The target is a STAS domain-containing protein from Streptomyces.

Target sequence: MFGLQVDHDPDGAVVRVEGDLDYETHRELVDAVTPLLTTGDAPRDRSAGLVRLNFAGLRCLDSSGLSALLLLRRRADEAGVRLVLEERPVALERVLEMTGTLGHLTAPEQASGGQGRPGTG

Starting nanobody sequence: DVQLVESGGGLVQAGGSLRLSCAASGFTSGNSIMYWGRQAPGKGREWVSFIIQVSGYTAYASSVKGRFTISRDNAKNTLYLQMNNLKPEDTALYYCAKLDLSLDDVSWSWGQGTQVTVSS

The two are predicted to dock like this:
């Protein structure tokens, strides 16, 4: 069963993902996370701009799920919000490695420009 | 069972353009990711660009972003790579590939490749 739990703390939001992230569930994740990426005015951008996606309960994902993660990373970058993918199970790691997206989705934000290092399987 | 056949490679001067095609037989919809990859002489393989079928999400390696464009024609079951402002370092054998990524299983299909040579 797919589930999302959103928690807030002083450092930002944590979104805990359970079950399968796929063609039936990916929009629910996008809809839950996207509002968290809009932090209002820029003056407090240093401390309020963190969203953590916790995947300890994730079972599997398909290309719809991967597409959702990539979209959210792009939106976070555009908003200047740090997006961190935590507690990634083997199933998620394997998909990110074999699709060549691990570096892009998990690397720290660089000083300028986007990621230039797609992974290889 | 799908077969992928690339075409459109060749010799071109630096600054020129080429359009690669990848015709797929037996292509299925769903959880597919279509790739263009390349292998330069003496180097390992790298992905260049991909498109996720269900969303249309596209991505590019930083070395080609702004110069290359991936696209699809679903009616023709064909993947394209438009390559502009080519540089000698783009010289490589270019492959298309299809990754079927579902909850149940993961499988790859590969093309044979088409050679692109960019002269200075």
């Amino acid at each position: 069963m797919f589930g999302l739990q959103v928690d807030h703390d002083p450092d930002g939001a944590v979104v805990r993902v359970e079950g399968d992230l796929d063609y039936e569930t990916h929009r629910e994740l996008v809809d839950a996370v996207t509002p968290l990426l809009t932090t209002g005015d820029a003056p407090r951008d240093r401390s309020a701009g963190l969203v953590r996606l916790n995947f300890a309960g994730l079972r599997c994902l398909d290309s719809s799920g991967l597409s959702a993660l990539l979209l959210l990373r792009r939106r976070a970058d555009e908003a200047g919000v740090r997006l961190v993918l935590e507690e990634r199970p083997v199933a998620l790691e394997r998909v990110l490695e074999m699709t060549g997206t691990l570096g892009h989705l998990t690397a720290p934000e660089q000083a300028s420009g986007g990621q230039g290092r797609p992974g290889t399987g | 069972d799908v077969q992928l056949v690339e075409s459109g490679g060749g010799l071109v001067q630096a600054g020129g353009s080429l359009r690669l095609s990848c015709a797929a037989s037996g292509f299925t919809s769903g959880n597919s990711i279509m790739y263009w990859g390349r292998q330069a002489p003496g180097k390992g393989r790298e992905w260049v660009s991909f498109i996720i079928q269900v969303s249309g999400y596209t991505a590019y390696a930083s070395s080609v972003k702004g110069r290359f464009t991936i696209s699809r024609d679903n009616a023709k079951n064909t993947l394209y790579l438009q390559m502009n402002n080519l540089k000698p370092e783009d010289t490589a054998l270019y492959y298309c590939a299809k990754l079927d990524l579902s909850l149940d299983d993961v499988s790859w299909s590969w093309g044979q490749g088409t050679q692109v040579t960019v002269s200075s």

All structures and outcomes here come from computing and comparing predicted complexes, not from measurement.

## Variant 1

Our model suggests that mutating the binder from V to S at position 54, S to Y at 102 and L to K at 103 greatly hinders recognition. In the parent, the best design so far, V54 rests against target S64, and L103 against target D20, D22, C60 and L61. The variant cannot be placed reliably. Lost nonpolar packing may be responsible, but no mutation is isolated.

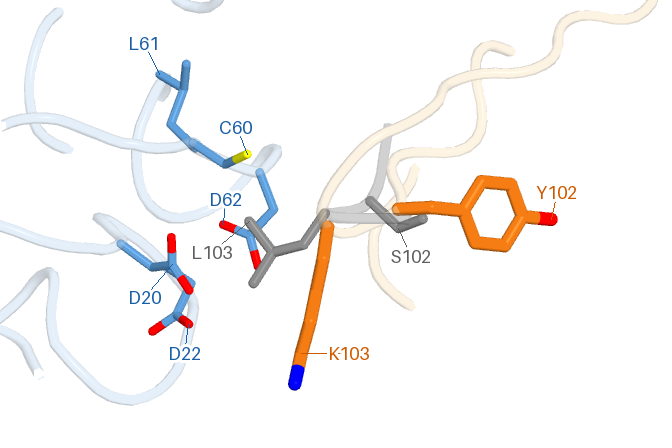
Mutations L to K at 103 and S to Y at 102 on the parent's pose, with old side chains gray, new ones orange and target D20, D22, C60, L61 and D62 blue. Each close-up shows one of several predicted models, with close polar atoms joined by dashes; a bond that most other predictions lack is treated as absent in the text.

## Variant 2

Changing D to E at position 100 and L to F at 101 leaves predicted binding about the same, so the parent stays. The ring keeps the leucine's contacts with target D62, S63, L66 and V95 and adds L61. Binder N31 gains a hydrogen bond, while binder L103 loses target D20 and D22, possibly offsetting the gains.

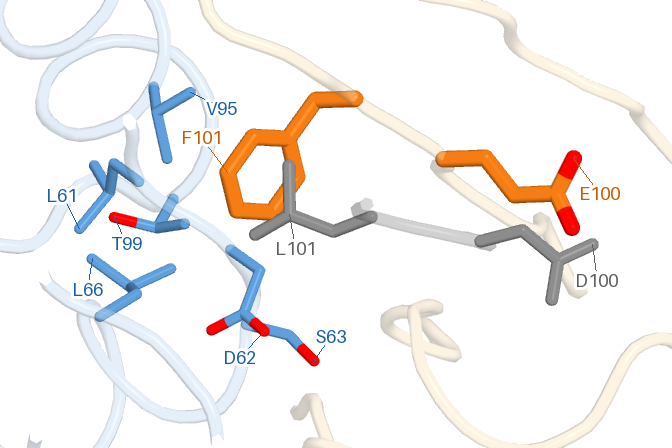
Mutations L to F at 101 and D to E at 100, with target L61, L66 and V95.

## Variant 3

With I to L at position 52 and L to Q at 101, the variant is predicted to bind far worse than the parent. Binder I52 originally lies against target S63 and S67. No dependable pose emerges, plausibly because polar glutamine suits target L66 and V95 poorly, though either mutation could contribute.

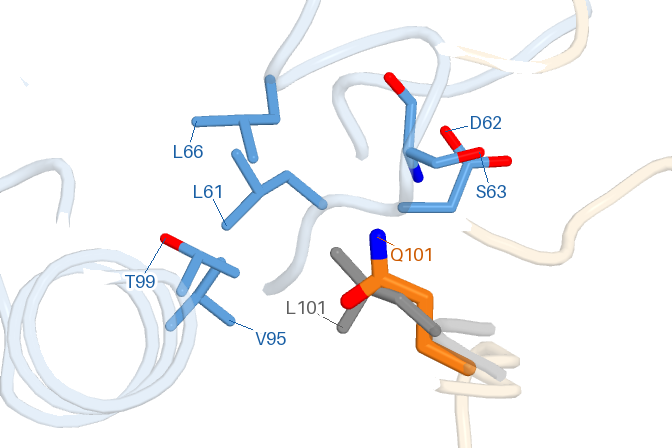
Mutation L to Q at 101 on the parent's pose, near target L66 and V95.

## Variant 4

The model indicates that L to N at position 101 alone severely impairs recognition, leaving no trustworthy pose. Asparagine is close to leucine in size but polar, which suggests that this CDR3 position needs a hydrophobic side chain against target L66 and V95.

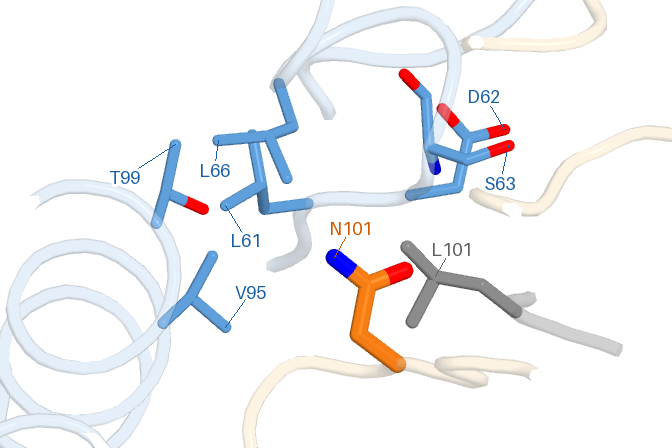
Mutation L to N at 101, with target S63, L66 and V95.

## Variant 5

Mutating Y to L at position 35 and I to R at 52 makes predicted binding much weaker, with the binder's placement unresolved. Leucine cannot reproduce the tyrosine's hydrogen bond to the backbone of target T99, and arginine may crowd target S63 and S67.

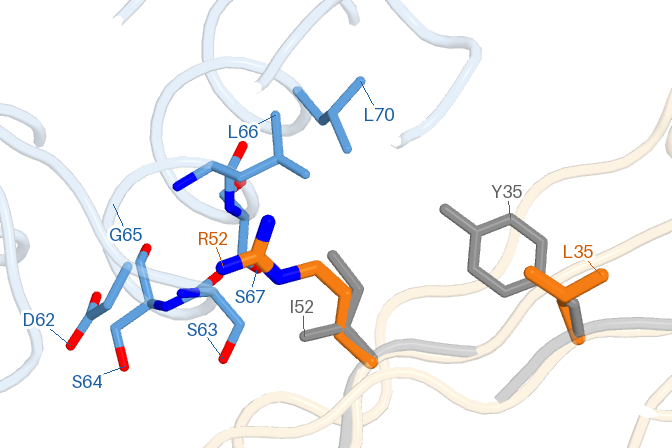
Mutations I to R at 52 and Y to L at 35 on the parent's pose, with target S63, S67 and L70.

## Variant 6

Compared with the parent, N to R at position 31 gives worse modelled binding. The asparagine only grazes target D62 and S63, whereas arginine reaches target Y23 and hydrogen-bonds through its backbone to target S63. These added contacts do not explain the decline.

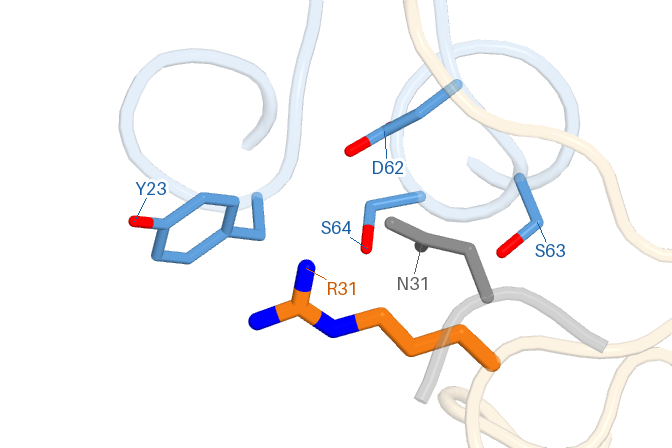
Mutation N to R at 31, with target Y23, D62 and S63.

## Variant 7

Our model suggests that F to H at position 50 strongly hinders recognition. The parent's CDR2 phenylalanine sits against target L70 and T101, and the variant has no reliable pose. Histidine is also aromatic but smaller and more polar, so hydrophobic bulk probably matters here.

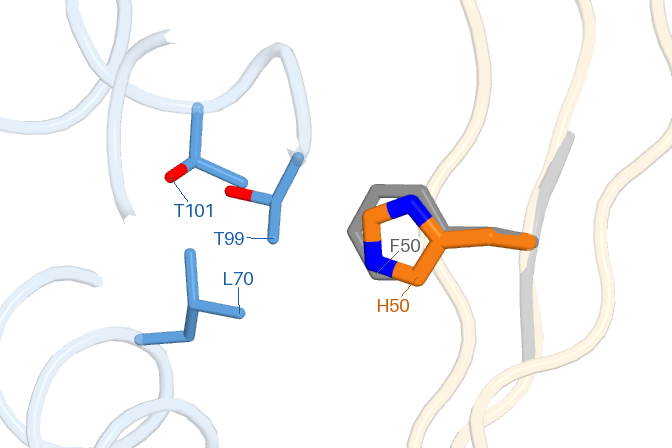
Mutation F to H at 50 on the parent's pose, near target L70, T99 and T101.

## Variant 8

Changing F to R at position 50 and L to D at 101 makes computed binding far worse and the pose uncertain. Both put charge where the parent covers nonpolar surface, around target L70 and target L66 and V95 respectively. Stripping water from those charges is likely costly.

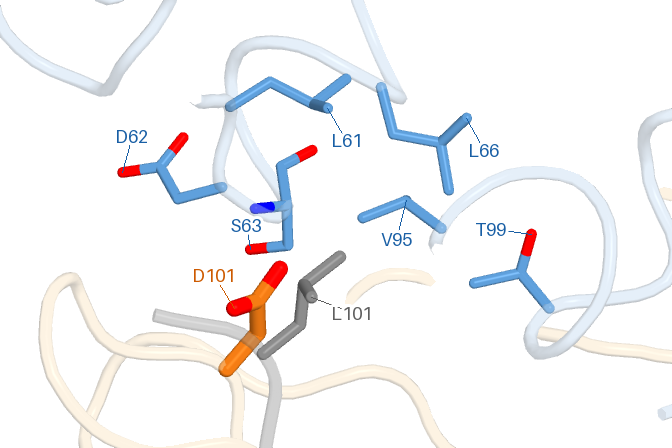
Mutation L to D at 101 on the parent's pose, near target D62, L66 and V95.

## Variant 9

The variant with T to I at position 28 is predicted to bind better and becomes the parent. Neither side chain at this CDR1 position touches the target consistently, so the contacts leave the gain unexplained.

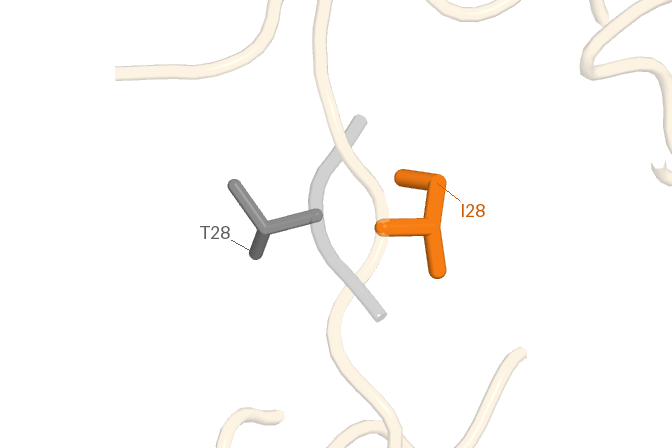
Mutation T to I at 28, with the old binder laid onto the new pose.

## Variant 10

The model indicates that L to F at position 101 with D to Y at 104 enhances recognition, and both carry forward. Binder F101 adds target L61 and T99 while giving up a backbone hydrogen bond to target S63. Binder Y104 hydrogen-bonds to the backbone of target R59, where aspartate had no lasting contact.

The pose shifts: binder N31 gains hydrogen bonds to target S63, and binder W47 loses its bond to target G100. Broader aromatic coverage may help, but neither mutation can take sole credit.

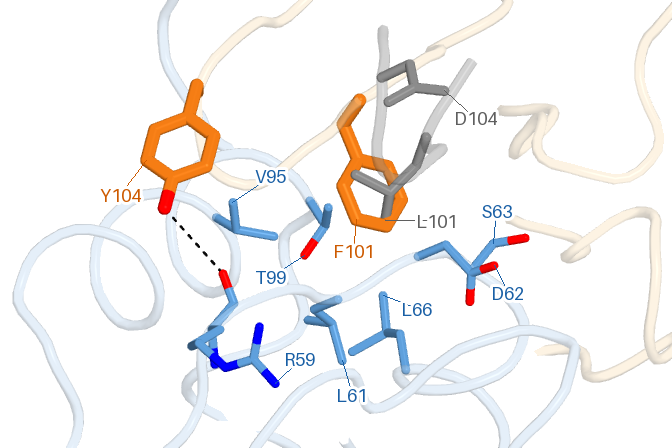
Mutations L to F at 101 and D to Y at 104, with target R59, L61 and T99.

## Variant 11

Mutating F to L at position 101 and D to S at 105 makes little difference to predicted binding, and the parent is kept. Leucine covers less of the target, and binder N31 loses its hydrogen bonds. In possible compensation, the leucine backbone bonds to target S63 and binder L103 meets target D20 and D22.

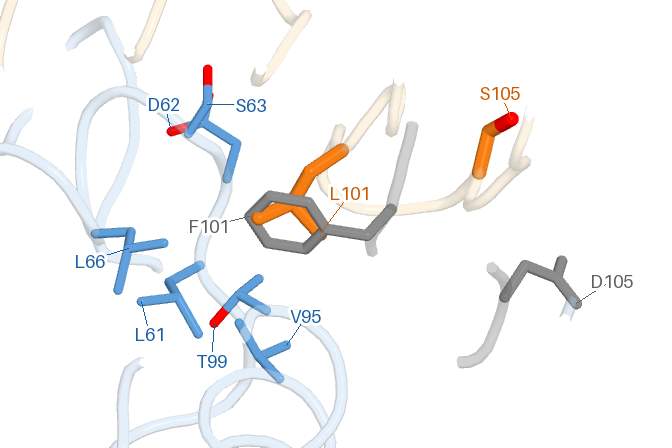
Mutations F to L at 101 and D to S at 105, with target S63, L66 and V95.

## Variant 12

The variant combining G to D at position 30, D to E at 100 and V to L at 106 shows better modelled binding and replaces the parent. Binder D30 forms a backbone hydrogen bond to target S63 as binder N31 loses its equivalent, and binder Y104 loses its bond to target R59. Binder E100 makes no persistent contact. The longer leucine may fit target M98 better than valine does, though its effect is not isolated.

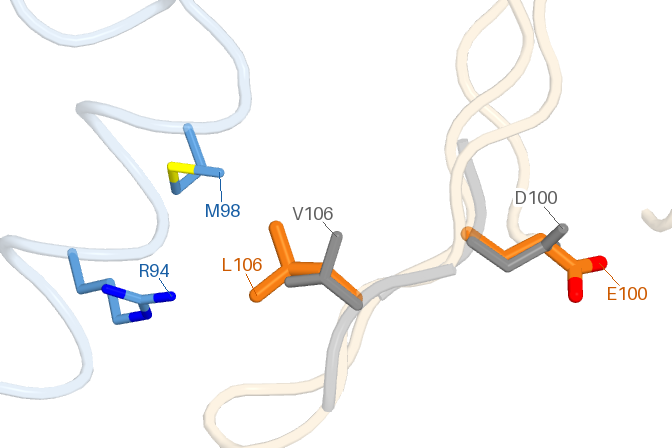
Mutations V to L at 106 and D to E at 100, with target R94 and M98.

## Variant 13

Our model suggests that T to Y at position 58 with S to K at 102 greatly hinders recognition. Binder position 58 keeps its backbone bond to target R74, and the lysine only brushes target L61. However, the pose moves and binder I33 and Y35 lose their hold on target T99, a plausible source of the damage.

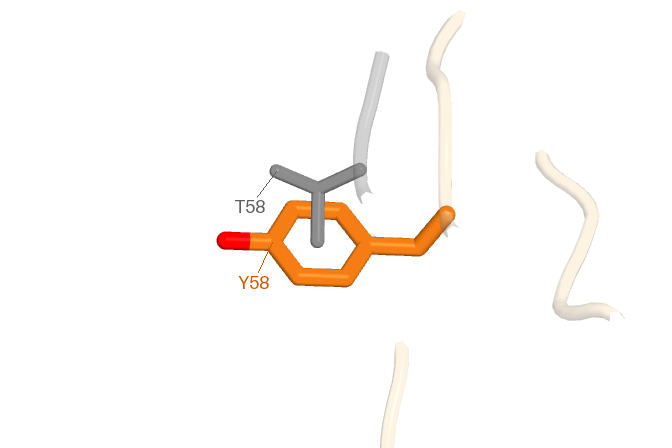
Mutation T to Y at binder position 58.

## Variant 14

Changing F to S at position 101 and W to V at 108 makes predicted binding far weaker, with no credible pose. The tryptophan merely skims target M98, so removing the extensively packed phenylalanine is the likelier cause, although the tryptophan could also support the loop.

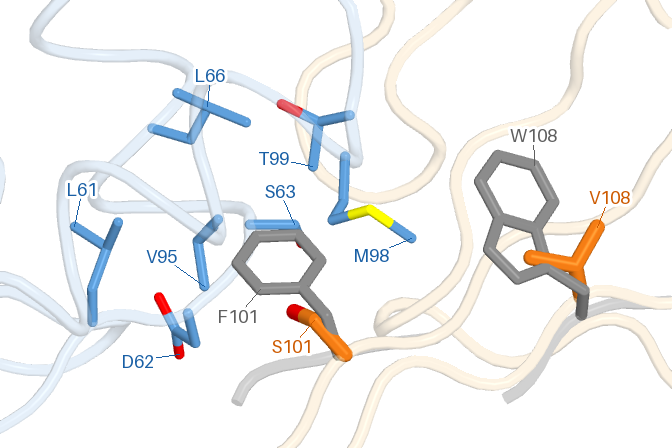
Mutations F to S at 101 and W to V at 108 on the parent's pose, with target L66, V95 and M98.

## Variant 15

With Q to V at position 53 and D to S at 105, the variant is expected to bind better and becomes the parent. Neither position contacts the target steadily before or after, so direct interactions offer no explanation.

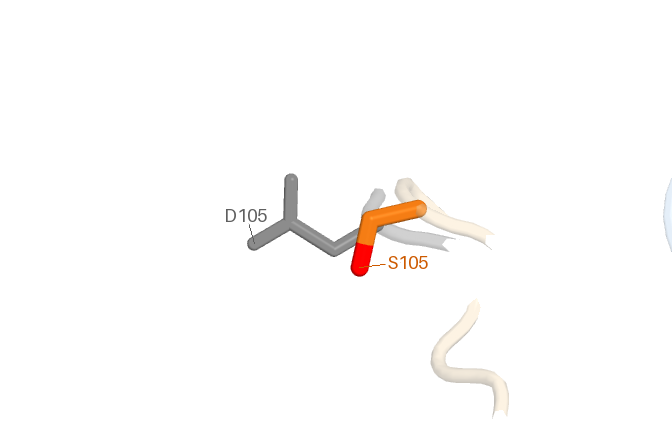
Mutation D to S at binder position 105.

## Variant 16

The model indicates that V to I at position 54, T to I at 58 and F to L at 101 together hinder recognition. In a shifted pose, binder I54 only grazes target S64, the leucine misses target L61 and T99, and binder N31 loses its bonds to target S63. Leucine is tolerated in variant 11, so the CDR2 mutations may share responsibility.

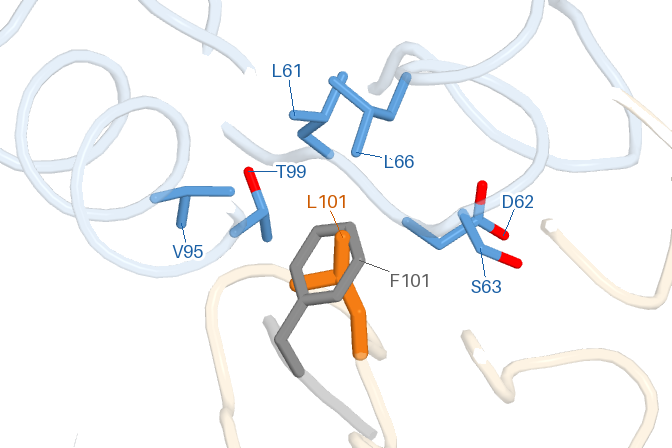
Mutation F to L at 101, with target L61, S63 and T99.

## Variant 17

Mutating T to Q at position 58 and F to R at 101 makes computed binding much worse and leaves the pose undetermined. Binder position 58 bonds to target R74 through its backbone, which glutamine could also do. Charge against target L66 and V95 is therefore the stronger suspect.

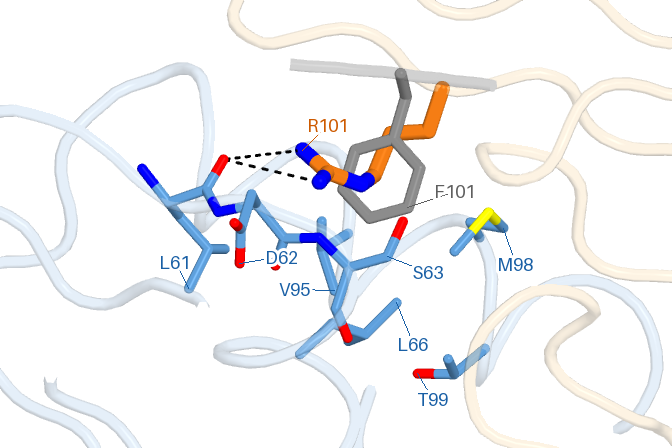
Mutation F to R at 101, with target L66, V95 and M98.

## Variant 18

The variant with S to V at position 55, A to N at 59 and F to M at 101 is predicted to bind far worse than the parent. Valine lacks the hydroxyl that bonds to target S67, and methionine keeps the ring's contacts except target T99. As the pose shifts, binder F50 leaves target H104 and binder L103 leaves target A91. Any of these losses could matter.

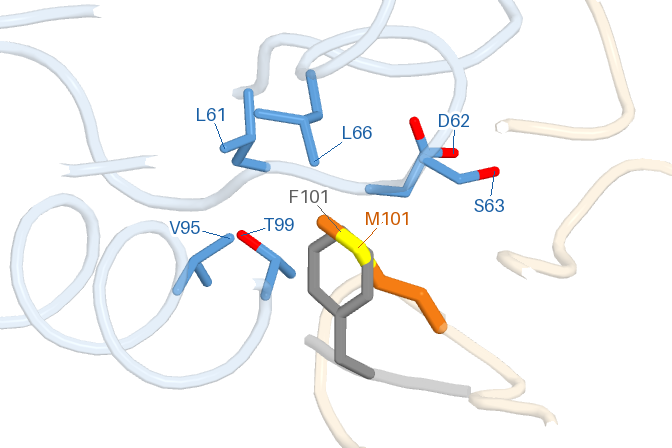
Mutation F to M at 101, with target L66, V95 and T99.

## Final design and guidance

The best design is variant 15, predicted to bind far better than the start. It accumulates the mutations of variants 9, 10, 12 and 15, giving binder I28, D30, V53, E100, F101, Y104, S105 and L106.

Final sequence: DVQLVESGGGLVQAGGSLRLSCAASGFISDNSIMYWGRQAPGKGREWVSFIIVVSGYTAYASSVKGRFTISRDNAKNTLYLQMNNLKPEDTALYYCAKLEFSLYSLSWSWGQGTQVTVSS

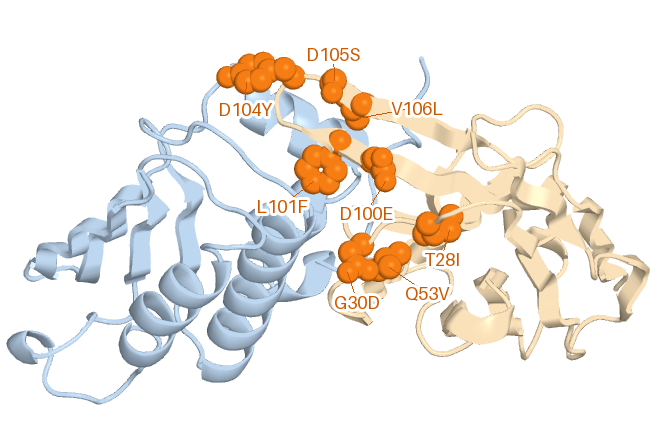
The final complex, with the target pale blue, the binder pale orange and side chains that differ from the start as orange spheres.

The predictions favor hydrophobic anchors: F or L at binder position 101 against target L66 and V95, and F at binder position 50 against target L70. In the final model, binder L103, Y104 and L106 extend this packing across target L61, A91 and M98.

Around the anchors, the favored design keeps hydrogen-bonding side chains: binder N31 to target S63, binder Y35 to the backbone of target T99, binder S55 to target S67 and binder Y57 to target R74. Of these, only N31 is tested alone.

The predictions argue against polar or charged residues at binder positions 50 and 101, arginine at 31, and combinations that pull the binder off target T99.